Researcher: The target is an N-acetyltransferase domain-containing protein: MDIPTLYTERLILRPLELADAEAIQQQFPHWEVVRYLNALVPWPYPADGALTYLRDSALPAMARGEEWHWSIRLKSAPGRLIGTISLMNEQDNNRGFWLAPLWQGQGLMSEASAAATDYWFETLGRSVLHVPKAVPNIGSRKLSQRTGMRLIGTDEGDFVSGRLPREIWEITREEWRQQR

The starting design is a 65-residue minibinder: MSRMSPDDRRYLRRLYRVLKRRNANPKAIKIVEFLLEQGDDLSEETRRKLIRRVFALSRYHPYID

What is the site like?

Modeller: It combines a largely hydrophobic target loop, Leu37 to Pro44, with a helix bearing Tyr53, strands bearing Met88 and Trp98, and acidic residues including Glu67, Glu90 and Asp158. The starting binder has no reliable placement on it. All structures and outcomes here are computed predictions, untested by experiment.

Researcher: Would you expect the binder edits Arg52Lys and Asp65Leu to loosen its hold?

Modeller: Yes, the predicted hold loosens. Helix 3 keeps its positive charge while the last residue becomes hydrophobic. Neither version docks convincingly, so contacts cannot explain the loss. The start remains the parent sequence.

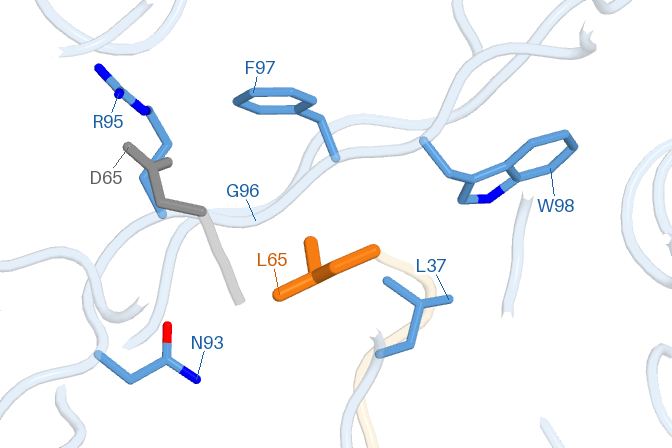
Asp65Leu near target Leu37 and Trp98, with the old side chain gray, the new one orange and target residues blue. The close-ups each come from a single predicted structure, whose polar contacts are dashed; only those that persist from model to model count as bonds in the text.

Researcher: With Arg59Gly and Asp65Pro, would the binder hold more firmly?

Modeller: No, about as firmly, by prediction. Glycine adds flexibility to the binder's C-terminal tail and proline restricts its tip, but the placement stays uncertain. Neither is kept.

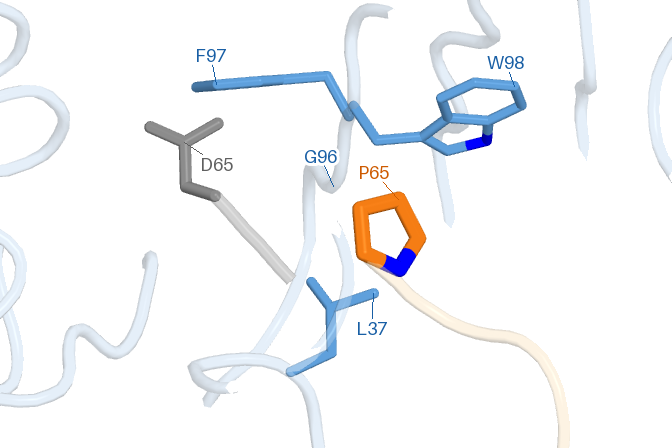
Asp65Pro with target Leu37, Phe97 and Trp98.

Researcher: Rank Tyr63Ile with Asp65Glu against the parent sequence.

Modeller: They look equivalent in the model. The tail loses an aromatic ring and lengthens an acidic side chain without finding a definite pose. The parent sequence stays.

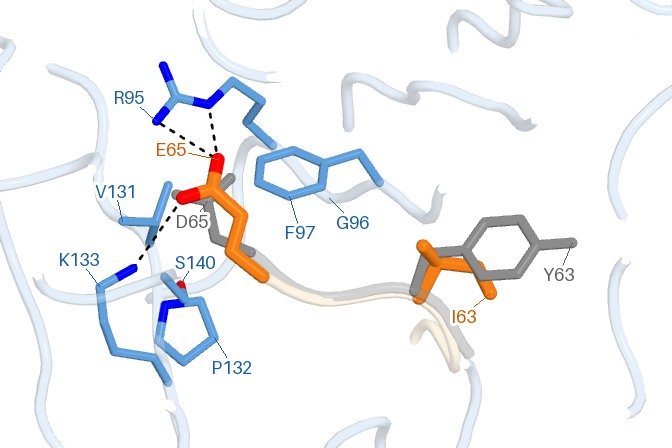
Tyr63Ile and Asp65Glu with target Arg95, Phe97 and Lys133.

Researcher: Should Arg22Tyr with Ile64Lys loosen the hold?

Modeller: Yes, it is predicted to, and the pair is dropped. Helix 1 loses a positive charge and the tail gains one, with no dependable contacts to show which matters.

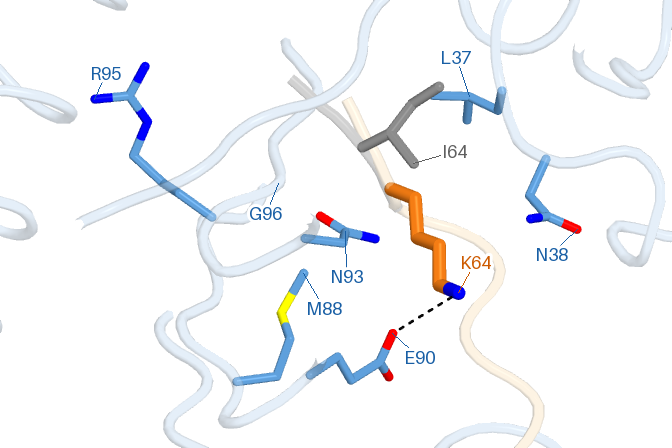
Ile64Lys with target Asn38, Met88 and Glu90.

Researcher: Would Ile64Met with Asp65Leu give a firmer grip?

Modeller: No, the computed grip is similar. Ending the tail with two hydrophobic side chains leaves the docking unresolved, and neither edit carries forward.

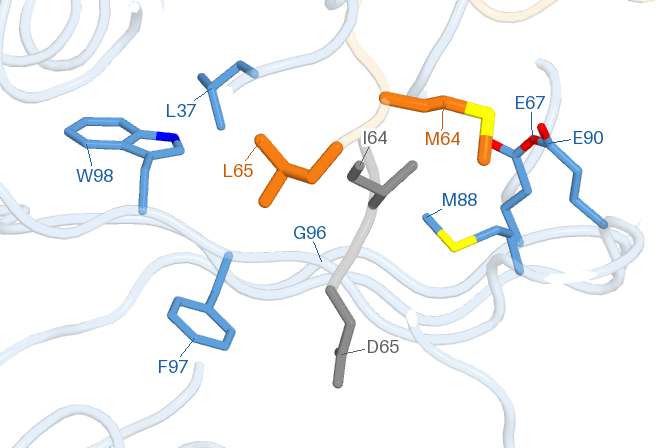
Ile64Met and Asp65Leu with target Leu37, Met88 and Trp98.

Researcher: Which binds more strongly, Ile64Lys with Asp65Pro or the parent sequence?

Modeller: Neither, as modelled. A more positive tail might suit the target's acidic residues, but no clear pose emerges, so the parent sequence stands.

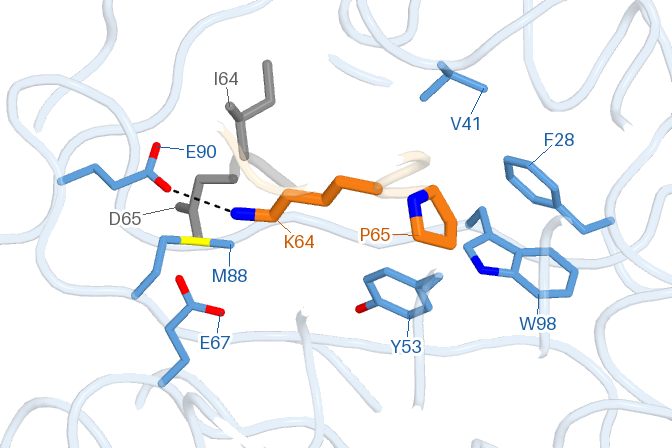
Ile64Lys and Asp65Pro with target Glu67, Glu90 and Trp98.

Researcher: Would you expect Tyr60Phe and Ile64Met to weaken binding?

Modeller: No, predicted binding is about unchanged. These conservative tail edits remove a hydroxyl and swap a branched side chain for a flexible one. Placement remains doubtful, and neither is retained.

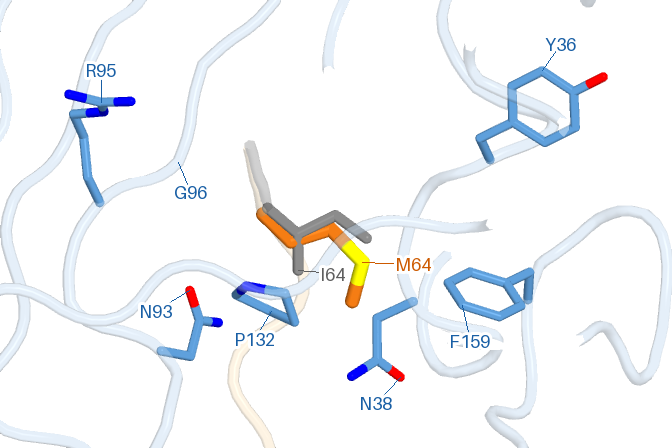
Ile64Met with target Tyr36, Asn38 and Phe159.

Researcher: Given Arg21Trp and Asp65His, would the binder hold more firmly?

Modeller: No, less firmly in the prediction, so both are discarded. Rings replace charged groups in helix 1 and the tail, but without a trustworthy pose the cause is unclear.

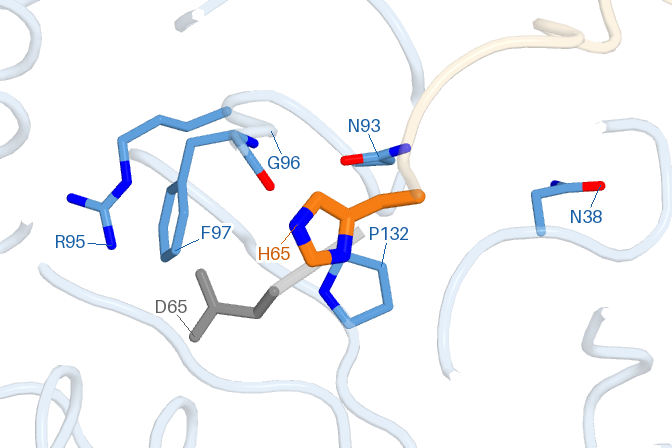
Asp65His with target Asn38, Arg95 and Phe97.

Researcher: How does Tyr11Arg with Leu15Lys rank against the parent sequence?

Modeller: The parent sequence is predicted to bind more strongly, and stays. Two positive charges replace hydrophobic surface on helix 1. That may cost packing, although neither version is placed well enough to tell.

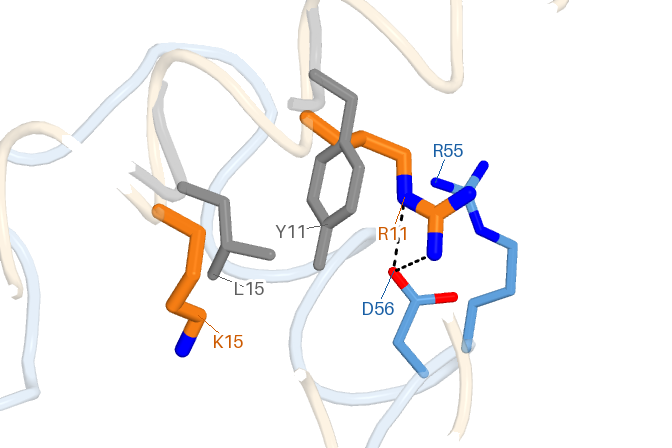
Tyr11Arg and Leu15Lys with target Arg55 and Asp56.

Researcher: Would Tyr63Phe and Ile64Ser loosen the hold?

Modeller: No, the modelled hold is much the same. The tail's ring loses its hydroxyl and its neighbour becomes small and polar. The pose remains unsettled, and both edits are left behind.

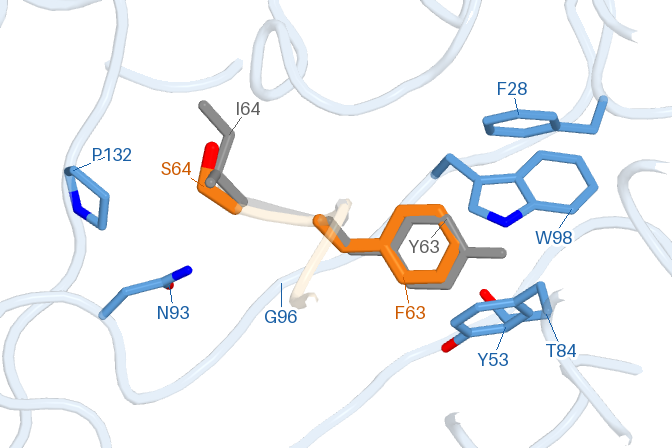
Tyr63Phe and Ile64Ser with target Tyr53, Thr84 and Trp98.

Researcher: Would the binder grip harder with Val18Asn and His61Glu?

Modeller: No, its predicted grip weakens, and neither is kept. Asparagine may destabilize helix 1, and a tail glutamate may suit an acidic site poorly, but no reliable contacts support either inference.

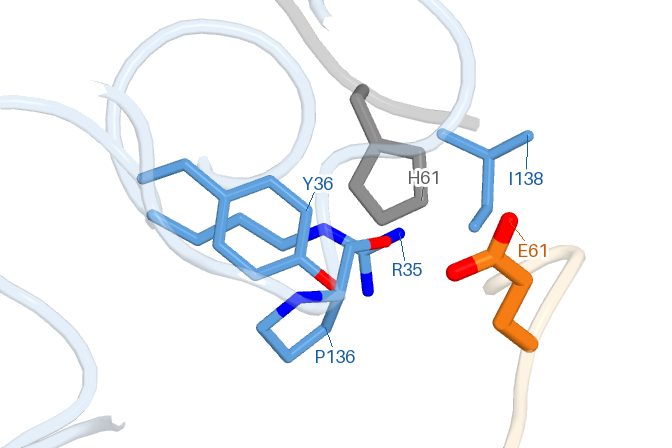
His61Glu with target Arg35 and Tyr36.

Researcher: Rank Asp7Phe with Arg48His against the parent sequence.

Modeller: Their computed binding is comparable. Helices 1 and 3 each trade a charge for a ring, without settling where the binder sits. The parent sequence is still the start.

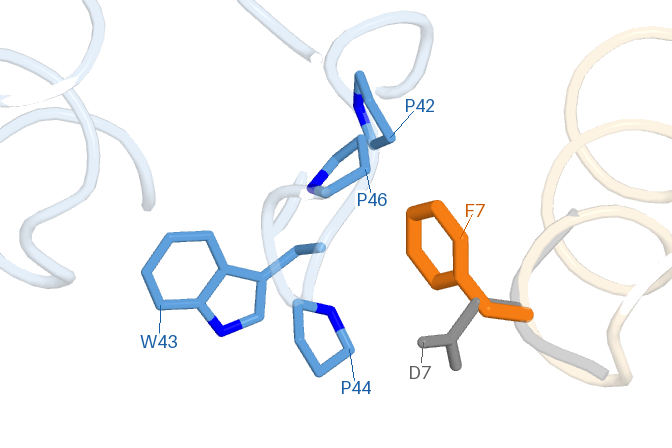
Asp7Phe with target Pro42, Trp43 and Pro44.

Researcher: Would you expect Leu15Ile and Asp65Ala to loosen the hold?

Modeller: No, the predicted hold tightens, and a credible pose appears. Ile15 in helix 1 rests against target Leu40, while Ala65 at the tail's tip meets target Leu37. Both match nonpolar side chains to the hydrophobic loop, which plausibly helps, though their contributions cannot be separated. Earlier pairs removed the charge at binder position 65 without benefit, so that alone seems insufficient. This design becomes the parent sequence.

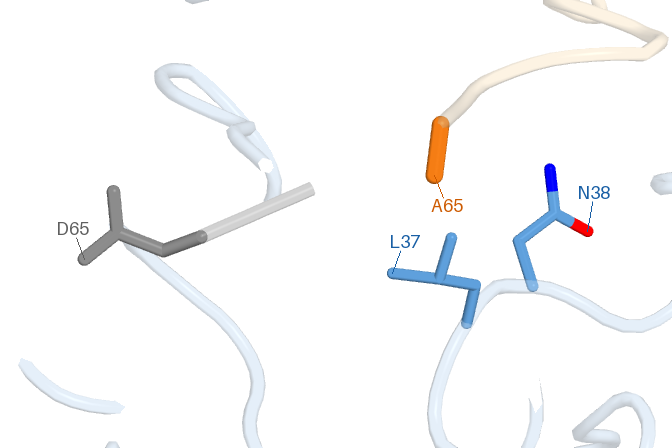
Asp65Ala with target Leu37 and Asn38.

Researcher: With Ser58Ala and His61Asn added, would it hold more firmly?

Modeller: No, less firmly by prediction, so the pair is dropped. In the parent sequence, His61 in the tail hydrogen-bonds to target Glu67 and Glu90, lies against Met88 and makes a backbone hydrogen bond to Asn38. Ser58 in helix 3 has no consistent target partner. The edited binder loses its defined pose, and either edit could be responsible.

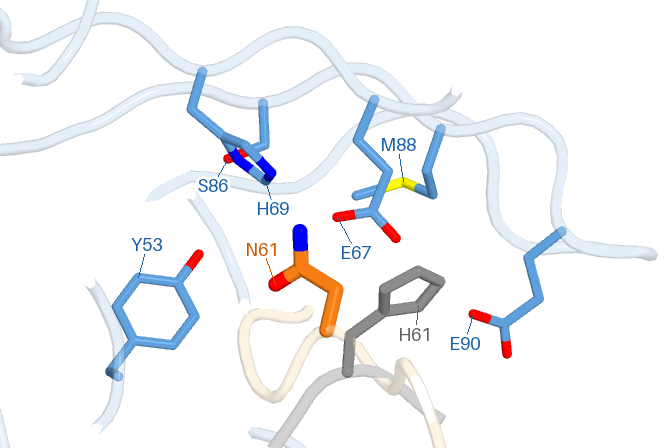
His61Asn with target Glu67, Met88 and Glu90.

Researcher: Which is stronger, Arg21Gln with Ile64Leu or the parent sequence?

Modeller: The parent sequence, as modelled, and it stays. Its Arg21 in helix 1 forms a salt bridge with target Asp158, despite the target's like-charged Arg163 nearby. Its Ile64 only grazes target Val41 and Trp98. The new design's placement is uncertain, perhaps because neutral glutamine cannot keep that bridge, although the tail edit may also matter.

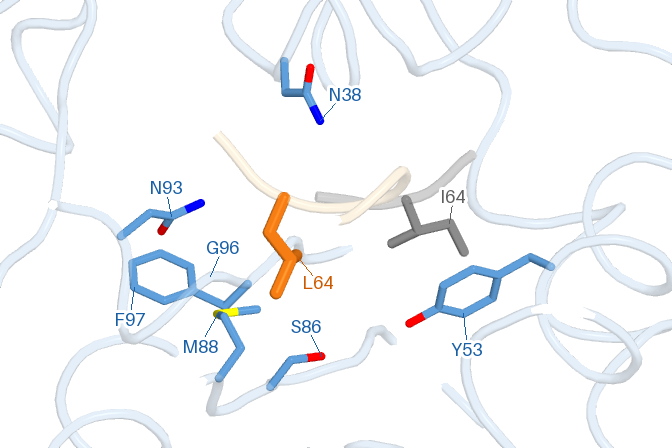
Ile64Leu with target Asn38, Met88 and Phe97.

Researcher: Should Met1Val with His61Asn weaken the hold?

Modeller: No, the expected hold is about unchanged. Binder position 1 has no steady target contact either way. Asn61 loses the histidine's hydrogen bonds and merely brushes target residues including Asn38, Glu67 and Glu90. The contacts do not explain why that is tolerated. Neither edit is adopted.

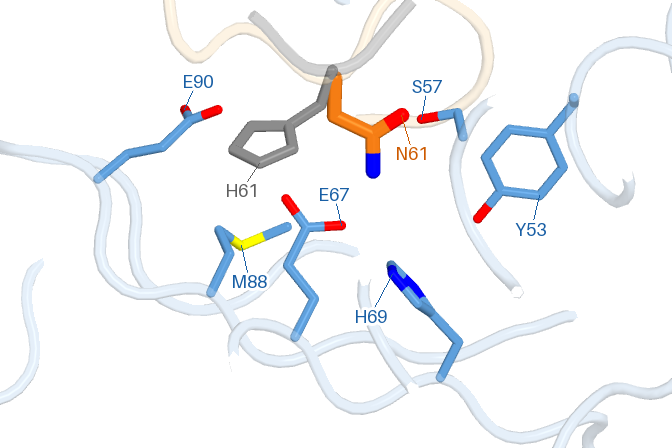
His61Asn with target Tyr53, Glu67 and Glu90.

Researcher: Would His61Asn with Ile64Lys hold the target more firmly?

Modeller: Yes, far more firmly in the prediction. Where binder Ile64 made glancing contact, Lys64 forms a salt bridge with target Glu90 and a backbone hydrogen bond to Asn38. Binder Asn61 keeps the backbone bond to target Asn38 but gives up the histidine's other contacts.

The pose also shifts. Binder Leu19 replaces Val18 against target Leu40, and binder Arg22 hydrogen-bonds to target Asn38. Binder Arg52 moves its packing from target Asp56 to Thr52, and binder Tyr63 leaves target Tyr53.

The smaller asparagine may free target Glu90 for the lysine. Neither edit brought a gain in its earlier pairings, so the benefit seems to depend on context. Both enter the parent sequence.

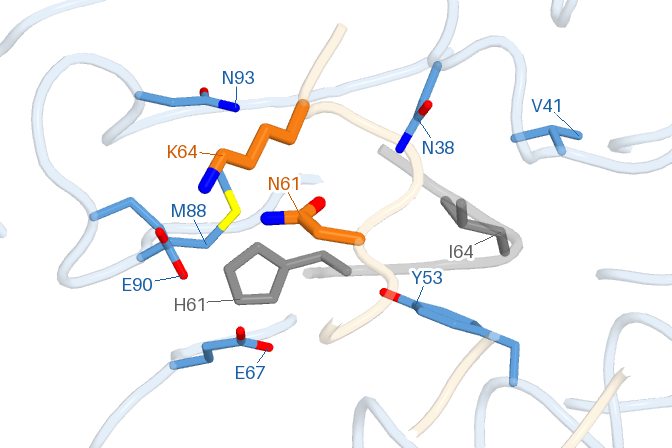
His61Asn and Ile64Lys with target Asn38, Glu67 and Glu90.

Researcher: Rank Phe55Leu with Ala56Val against that parent sequence.

Modeller: The new design is predicted to be stronger, and both edits are kept. In helix 3, Leu55 sits against target Pro42 as phenylalanine did, while Val56 lightly touches target Asp56, where alanine had no steady contact. Binder Tyr11 gains packing with target Val41, and binder Arg52 switches its salt bridge from target Asp56 to Asp48. Redistributing bulk may seat the helices better, but neither edit can take sole credit.

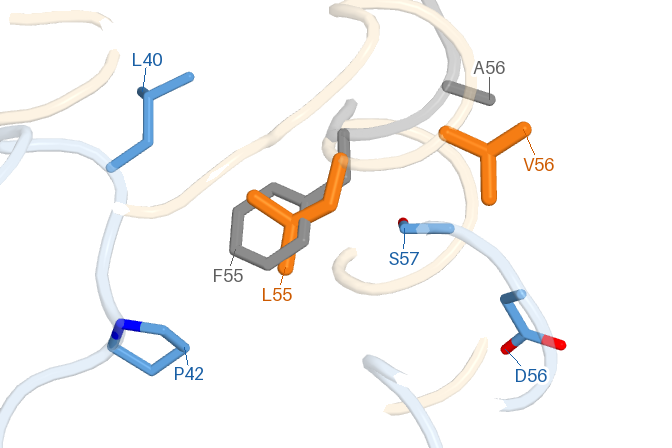
Phe55Leu and Ala56Val with target Pro42 and Asp56.

Researcher: Which design is best overall?

Modeller: The one carrying Leu15Ile, Phe55Leu, Ala56Val, His61Asn, Ile64Lys and Asp65Ala, with a confidently modelled interface and far stronger predicted binding than the start: MSRMSPDDRRYLRRIYRVLKRRNANPKAIKIVEFLLEQGDDLSEETRRKLIRRVLVLSRYNPYKA

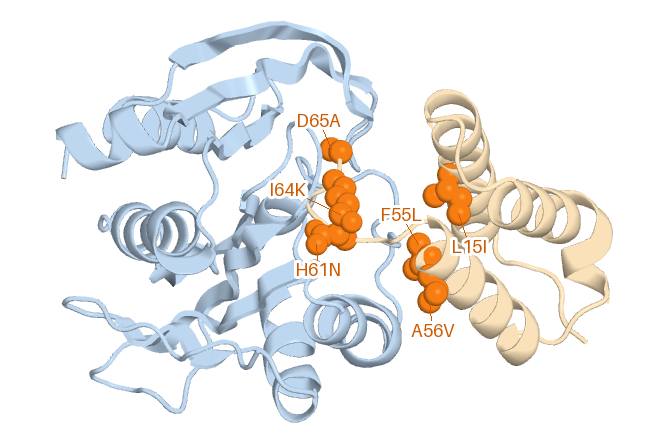
The final complex, with the target pale blue, the binder pale orange and side chains that differ from the start as orange spheres.

Researcher: What does this target want from a binder?

Modeller: The predictions favor hydrophobic cover for the target's Leu40 to Pro42 stretch, supplied by aromatic Tyr11 and Tyr60 and aliphatic Ile15, Leu19 and Leu55. They also favor a tail making backbone hydrogen bonds to target Asn38, with compact, polar Asn61 accompanied by positive Lys64, which finally pairs with target Glu67 and Glu90. The binder's aromatic Tyr63 nestles among target Leu37, Met88, Phe97 and Trp98, and its small Ala65 ends up against target Phe159. Binder Arg21, Arg52 and Arg59 complement target Asp158, Asp48 and Glu66, respectively.

The predictions argue against making binder positions 11 and 15 charged, neutralizing Arg21, or combining a polar position 18 with an acidic position 61. Because every edit comes paired with another, these preferences remain inferences for any single position.